User: The target is bacterial phosphoribosyl-AMP cyclohydrolase.

Target sequence: MALINEIKFDSAGLVPAVAVDEKGSVLMLAYMNREAFEKTIATGKTTFYSRSRKKLWTKGEESGNVLEVLDIYLDCDGDAIVVKVKSGVPACHKGYASCFFRKYSSGGKWKIFKEKVFDPEKAYKKRGE

Starting minibinder sequence: GLDYAEYLPVMKEMFDYFVNEEPKDLIKFMVQAAKVHLKYGVEVDDEAMNVVMDYIAEEKRKRQ

The two are predicted to dock like this:
């Protein structure tokens, strides 16, 4: 059974797509429609759908730094796609969620944030010592 | 810019997800963020994600 038949596109025909590298870093957070997904599979280059421009776009096509597909995963509910891509993609660009991901994945910031939210007494006392 | 009032439903749903599900890793959190942004018809970018994080922390503090 083809993977596309298990994807739960929303009422606008879209599904969220997360591109990750071989190290598990998020490189891109965007959307795909059915055509974008089919093009991604056919070309091996990650193609998204731009809601604001109402057209397909292939990340890095002009620069030559395309997100080459290694694997595609569907989350267990079928309503989000994770695309694993070849490493070596350029540093994040301002305005993309990849800059947020890079910020929170380094230096233990994700762990520190969770401690702040779930155990604020521990976080407060660490600064005092 | 991001319109805070129009973005509030996204922030509230992300808060509820974060505190109820306690996501262990950042990728799982980012996948849920993409789902919620799509549900409300908004684009997800790094500024939006930082606003979500600030909201989560402040809303939790208010409820202590």
């Amino acid at each position: 059974m083809a993977l596309i038949n298990e994807i739960k596109f929303d009422s606008a025909g879209l599904v969220p797509a997360v591109a990750v590298d071989e190290k598990g870093s998020v490189l891109m957070l965007a959307y795909m429609n059915r055509e974008a997904f089919e093009k991604t599979i056919a070309t091996g280059k990650t193609t998204f759908y731009s809601r604001s421009r109402k057209k397909l776009w292939t990340k890095g096509e002009e620069s030559g730094n395309v997100l080459e597909v290694l694997d595609i995963y569907l989350d267990c509910d079928g309503d989000a796609i994770v695309v694993k891509v070849k490493s070596g993609v350029p540093a994040c660009h301002k305005g993309y969620a990849s800059c947020f991901f890079r910020k929170y994945s380094s230096g233990g910031k994700w762990k520190i944030f969770k401690e702040k939210v779930f155990d604020p007494e521990k976080a407060y006392k660490k600064r005092g010592e | 810019g991001l319109d805070y009032a129009e973005y509030l439903p996204v922030m509230k749903e992300m808060f509820d997800y974060f505190v109820n599900e306690e996501p262990k890793d950042l990728i799982k959190f980012m996948v849920q963020a993409a789902k919620v942004h799509l549900k409300y018809g908004v684009e997800v970018d790094d500024e939006a994600m930082n606003v979500v994080m600030d909201y989560i922390a402040e809303e939790k503090r208010k409820r202590q």

All structures and changes in binding discussed here come from computation, not measurement. What does the binder mutation L38K do?

Expert: Predicted affinity falls. L38, in the binder's second helix, rests against target D10, L14, V15, P16 and Y31. Lysine keeps the backbone hydrogen bond to Y31 and adds a salt bridge to D10, but loses V15. The charge pair probably cannot repay the cost of placing lysine among mostly hydrophobic neighbors. The starting design remains the parent.

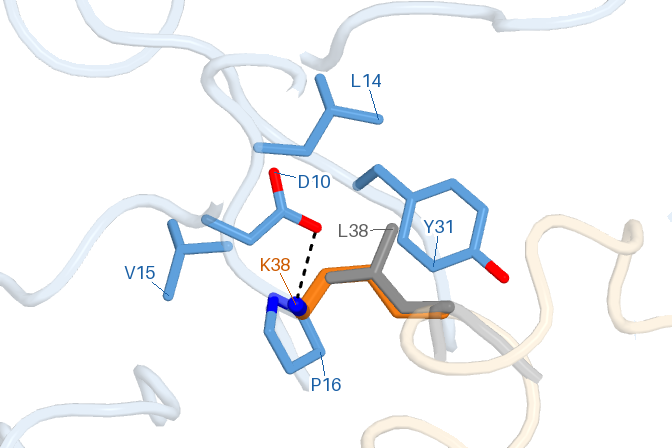
L38K beside target D10, L14, V15, P16 and Y31, with the old side chain gray, the new one orange and target residues blue. The close-ups each come from a single predicted structure, whose polar contacts are dashed; some don't hold up in repeat predictions, and the text doesn't count them.

User: What about D25L, in the loop before the second helix?

Expert: It is strongly disfavored by the calculation. Binder D25 only grazes target W110, yet with leucine there the binder has no reliable placement on the target. So faint a contact does not explain the loss, though aspartate may help shape the loop or cap the helix that follows.

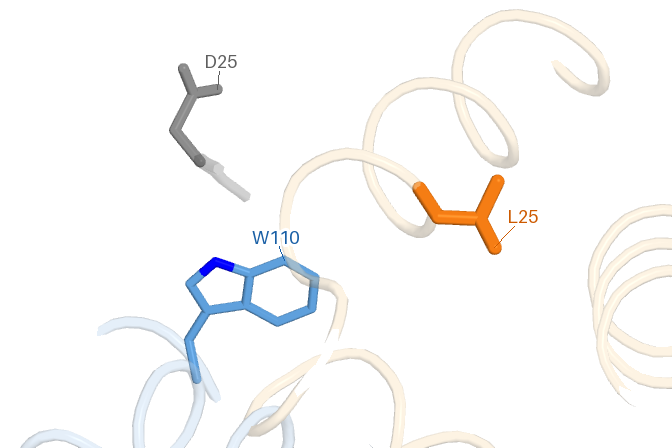
D25L laid onto the parent's pose, near target W110.

User: And V42S together with D45Y?

Expert: The pair is predicted to impair binding severely. Both sit in the loop between the binder's second and third helices, where V42 makes a backbone hydrogen bond to target Y31 and D45 lightly brushes target G95. The variant gives no dependable complex. The loop may lose its shape, but neither mutation can be blamed individually.

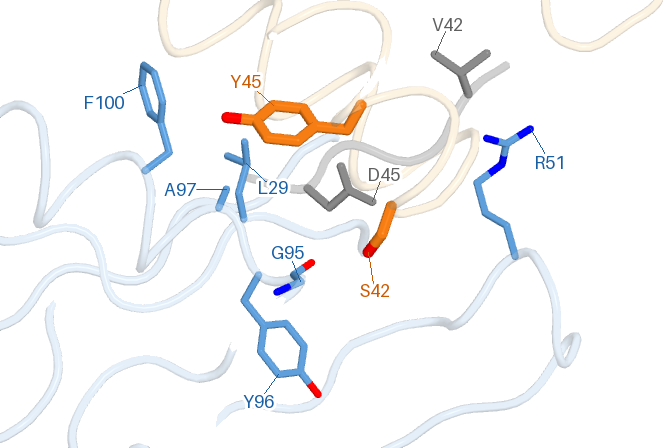
V42S and D45Y laid onto the parent's pose, with target L29, R51, G95, Y96, A97 and F100.

User: How does M53F fare in the third helix?

Expert: Predicted affinity rises, and this variant becomes the parent. Phenylalanine meets the same target residues as methionine: F100, Y104, W110 and F113. All are aromatic, so a rigid ring plausibly fits among them better than a flexible chain. Elsewhere, binder V31 gains contact with target V18, while some contacts lapse, including binder K24's backbone hydrogen bond to target W110.

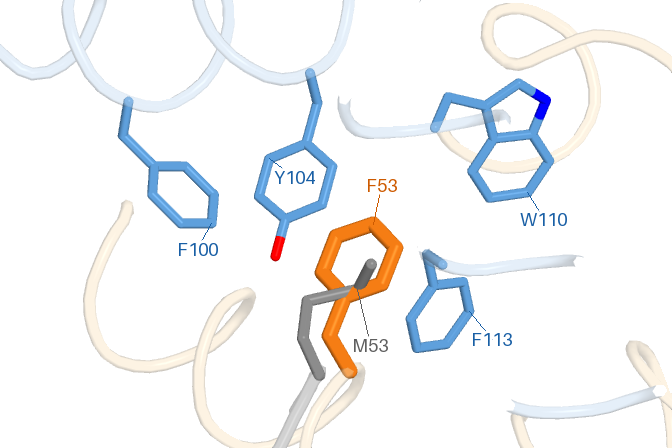
M53F among target F100, Y104, W110 and F113.

User: What happens with I27M on that parent?

Expert: The predicted effect is strongly negative. Binder I27, early in the second helix, lies against target V20 and G24, whereas methionine leaves them for V82. Binder V31 also loses target V18, and binder F18 loses target V117. The compact, branched isoleucine may seat this helix in a way that the longer methionine cannot.

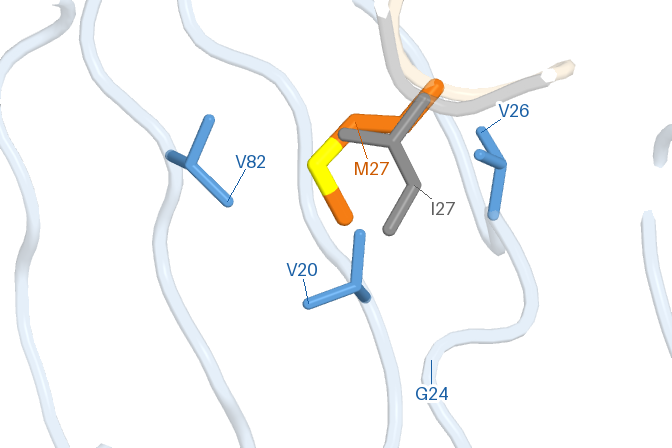
I27M with target V20, G24, V26 and V82.

User: And A34G, further along that helix?

Expert: It is computed to be favorable and is carried forward. Binder A34 sits against target P16 and L29, while glycine only skims those residues and Y31. Binder M30 gains contacts with target V18 and F100, although a few others disappear. Glycine usually costs helix stability, so the gain may mean that removing the methyl group lets the helix settle better against the target.

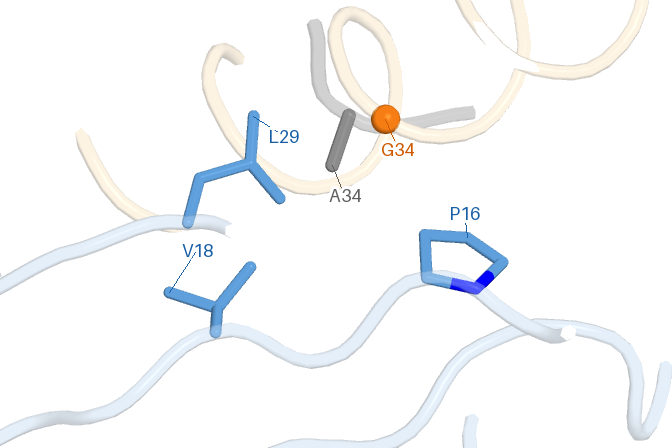
A34G beside target P16, V18 and L29.

User: Does M30V make a difference?

Expert: Predicted affinity is essentially unchanged, so the parent stays. From the second helix, binder M30 touches target V18, V26, L29 and F100. Valine keeps V18, V26 and L29 and trades F100 for F101, suggesting that a smaller hydrophobic residue can serve this patch. Binder E43 also gains a hydrogen bond to the backbone of target S52.

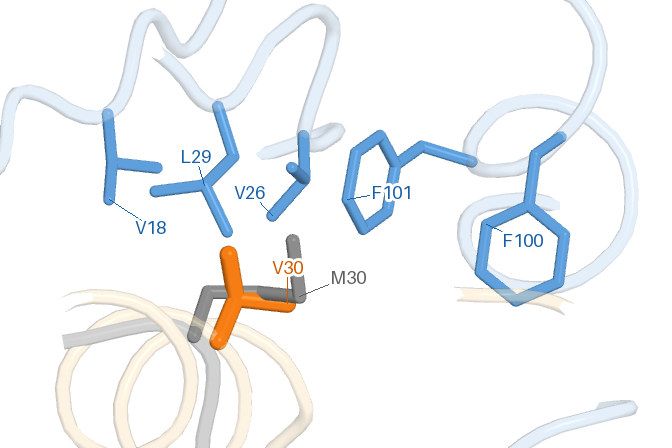
M30V with target V18, V26, L29, F100 and F101.

User: What if K35G and L38M are combined?

Expert: Predicted affinity falls sharply. Binder K35 forms salt bridges with target D75 and D79, and glycine gives these up, leaving a glancing contact with target P16. Methionine at binder position 38 retains leucine's partners and adds target V15. The lost charge pairing, along with a glycine next to G34 in the helix, is a likely cause, but this variant does not separate the mutations.

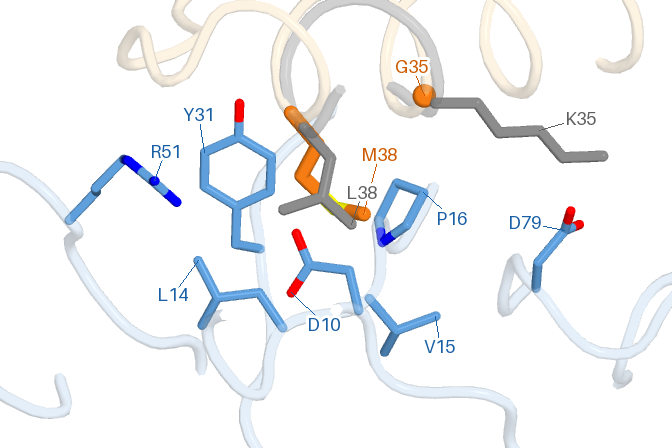
K35G and L38M with target D10, L14, V15, P16, Y31, R51 and D79.

User: How about L38P with D46I?

Expert: The calculation strongly disfavors them. In the parent, binder L38 contacts target D10, L14 and Y31, while D46, in the third helix, hardly reaches target C99 and F100. No trustworthy binding geometry emerges for the variant. Proline could distort the second helix and disturb the backbone hydrogen bond from position 38 to target Y31, though D46I may contribute too.

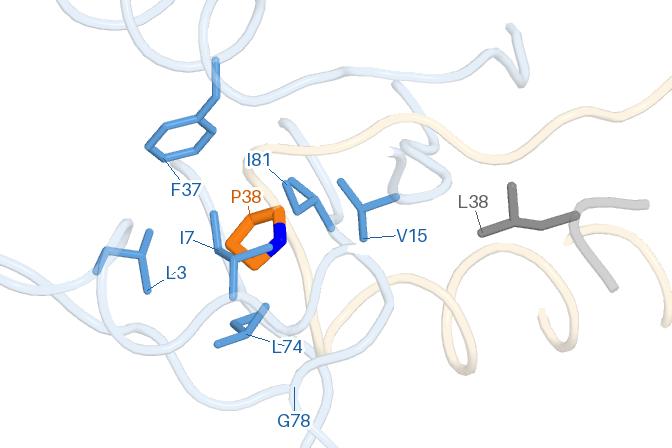
L38P laid onto the parent's pose, with target residues including I7, V15, L74 and I81.

User: What do L26P and N50D do together?

Expert: Their predicted effect is neutral, and neither is kept. Binder L26 contacts target V26 and F113, whereas proline meets F101 as the binder shifts. In the third helix, N50 touches target K103, but aspartate finds no lasting partner. Binder F18 loses target W110 and F113 while binder E43 gains hydrogen bonds to target S50 and S52, so losses and gains may cancel.

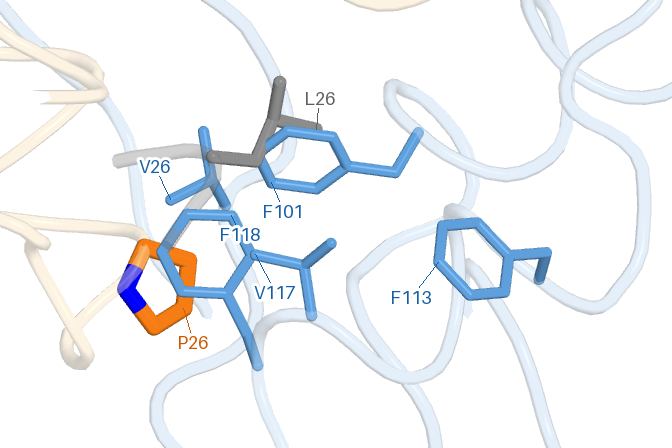
L26P with target V26, F101, F113, V117 and F118.

User: And D25E with F53N?

Expert: This variant is computed to be highly unfavorable. Binder F53 nestles among target F100, Y104 and W110. In a shifted pose, asparagine instead touches target M28 and hydrogen-bonds to the backbone of L29. Binder D25 contacts target F118 in this parent, but glutamate holds no stable contact. Losing the aromatic ring is a plausible cause, consistent with M53F, although D25E could share responsibility.

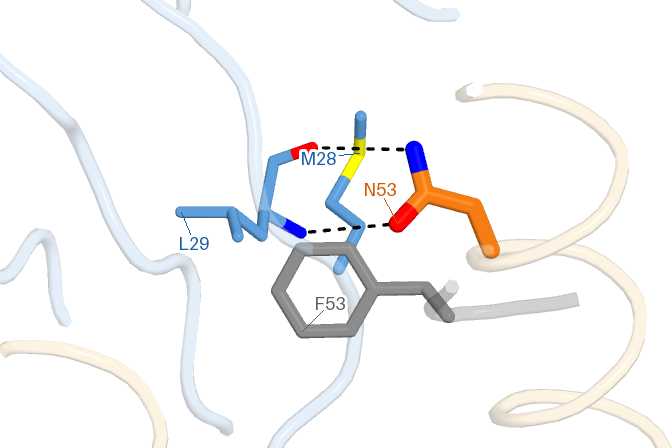
F53N near target M28 and L29, with the parent laid onto the variant's pose.

User: What does F18Y do in the first helix?

Expert: Predicted binding stays about level, and the parent keeps F18. Phenylalanine leans on target W110 and F113, while tyrosine makes no persistent contact. Binder I27 gains target G24, and binder F53 loses target F100. That the ring can disengage at so little cost suggests it is not a main anchor.

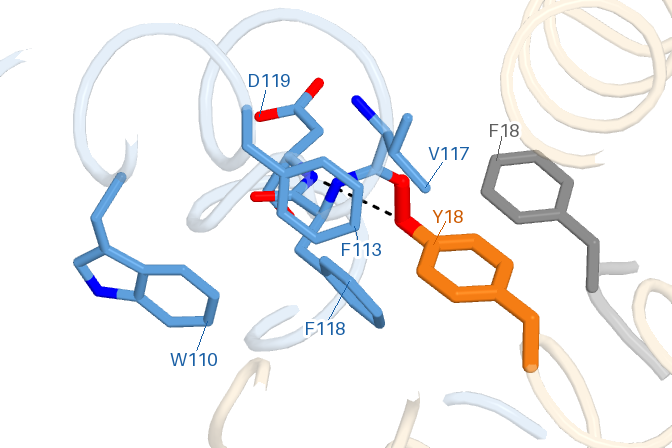
F18Y with target W110, F113, V117, F118 and D119.

User: What about K28V plus K60L?

Expert: Together they are predicted to improve binding, and both join the parent. Binder K28, in the second helix, touches target F118, whereas valine has no regular partner. In the third helix, K60 has none either, and leucine just reaches target W110. Binder E43 gains hydrogen bonds to target S50 and S52, but similar bonds appear in neutral variants. The contacts do not clearly explain the gain, and neither mutation can take sole credit.

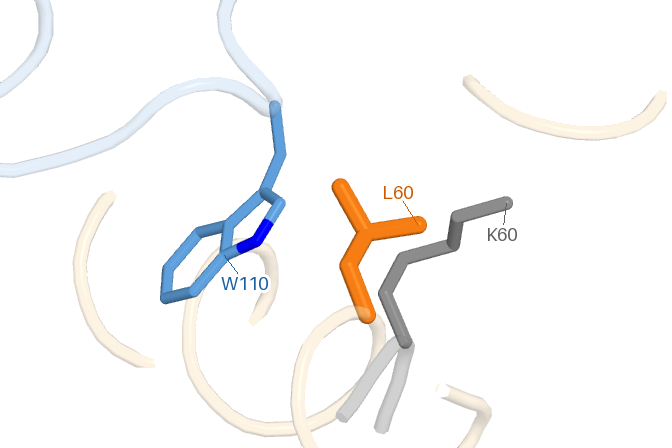
K60L near target W110.

User: How does the charge reversal E6K turn out?

Expert: The calculation shows no clear preference, so the parent stands. Neither residue at this first-helix position engages the target steadily. The pose nevertheless moves: binder F18 trades target F113 for Y104, and binder M49 loses target F100. These rearrangements appear to bring no net benefit.

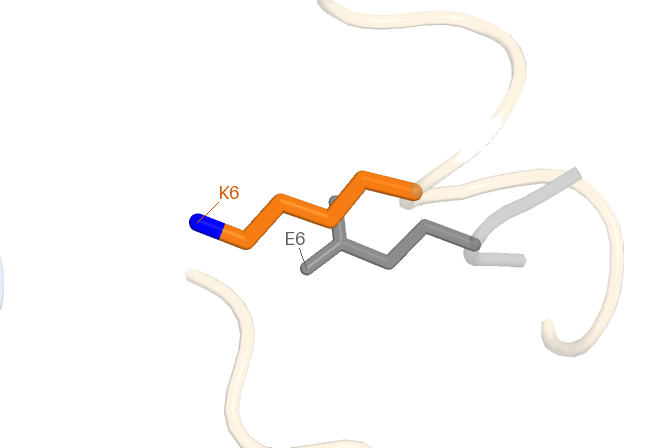
E6K on the binder, with no target residue close enough to be drawn.

User: And M30W?

Expert: Predicted affinity holds about steady, and M30 is retained. Tryptophan keeps methionine's contacts with target V18, V26 and L29 and extends to M28 and A91. The binder shifts, however, and its M49 and F53 both lose target F100. The larger ring seems to gain local contact at the expense of packing by the third helix.

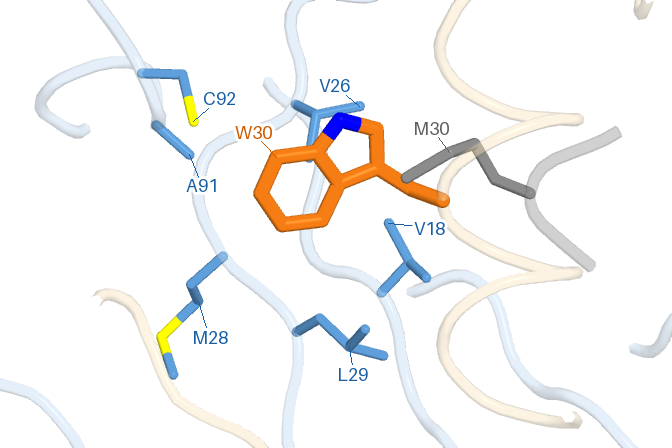
M30W with target V18, V26, M28, L29, A91 and C92.

User: What does L26P do on its own?

Expert: It is computed to make little difference and is not adopted. Binder L26 contacts target V26, F101 and F113, while proline meets I112 in an altered pose. Binder F53 loses target Y104, and binder D54 loses its salt bridge to target K103. The contacts do not explain this tolerance, but position 26 lies at the start of a helix, where proline is usually easier to accommodate.

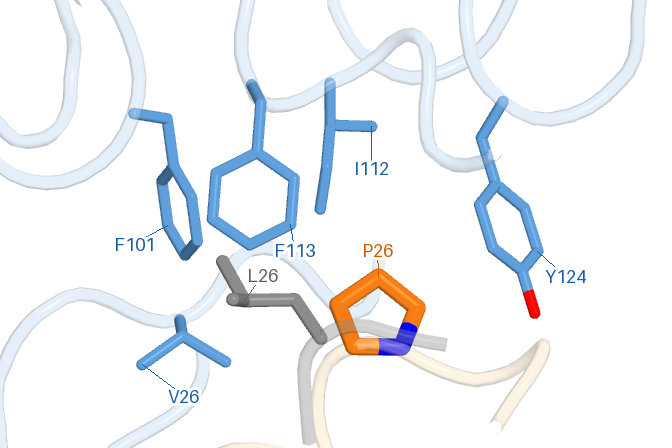
L26P with target V26, F101, I112, F113 and Y124.

User: Which design comes out best overall?

Expert: The one carrying K28V, A34G, M53F and K60L. Its predicted binding is far better than that of the start, and its interface is modelled with confidence.

Final sequence: GLDYAEYLPVMKEMFDYFVNEEPKDLIVFMVQAGKVHLKYGVEVDDEAMNVVFDYIAEELRKRQ

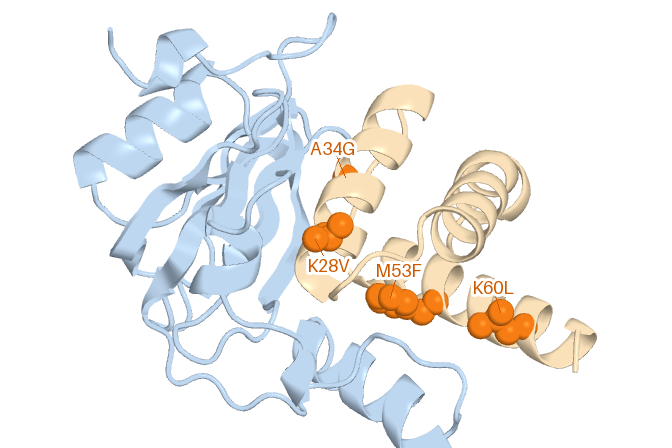
The whole final complex, with the target pale blue, the binder pale orange and side chains that differ from the start as orange spheres.

User: What does this target want from a binder?

Expert: The predictions favor hydrophobic packing from the second and third helices, supported by polar contacts. Binder position 53 does best with an aromatic ring against target F100 and Y104. Position 27 favors isoleucine over methionine near target V20, position 38 favors leucine over lysine beside target L14 and Y31, and position 34 favors glycine over alanine. V28 and L60 are favored as a pair.

The best model also keeps binder K35 paired with target D75 and D79, and a network of hydrogen bonds from binder H37, L38 and the following loop to target Y31, S50, R51 and S52. There is more freedom at binder position 30, which accepts hydrophobic side chains from valine to tryptophan, and positions 6, 18 and 26 tolerate the replacements tried.

The calculations argue against leucine at binder position 25, despite the modest contacts there. They also disfavor the combinations that remove K35, put proline at 38, make 53 polar or alter loop residues 42 and 45, though each of those warnings rests on paired mutations.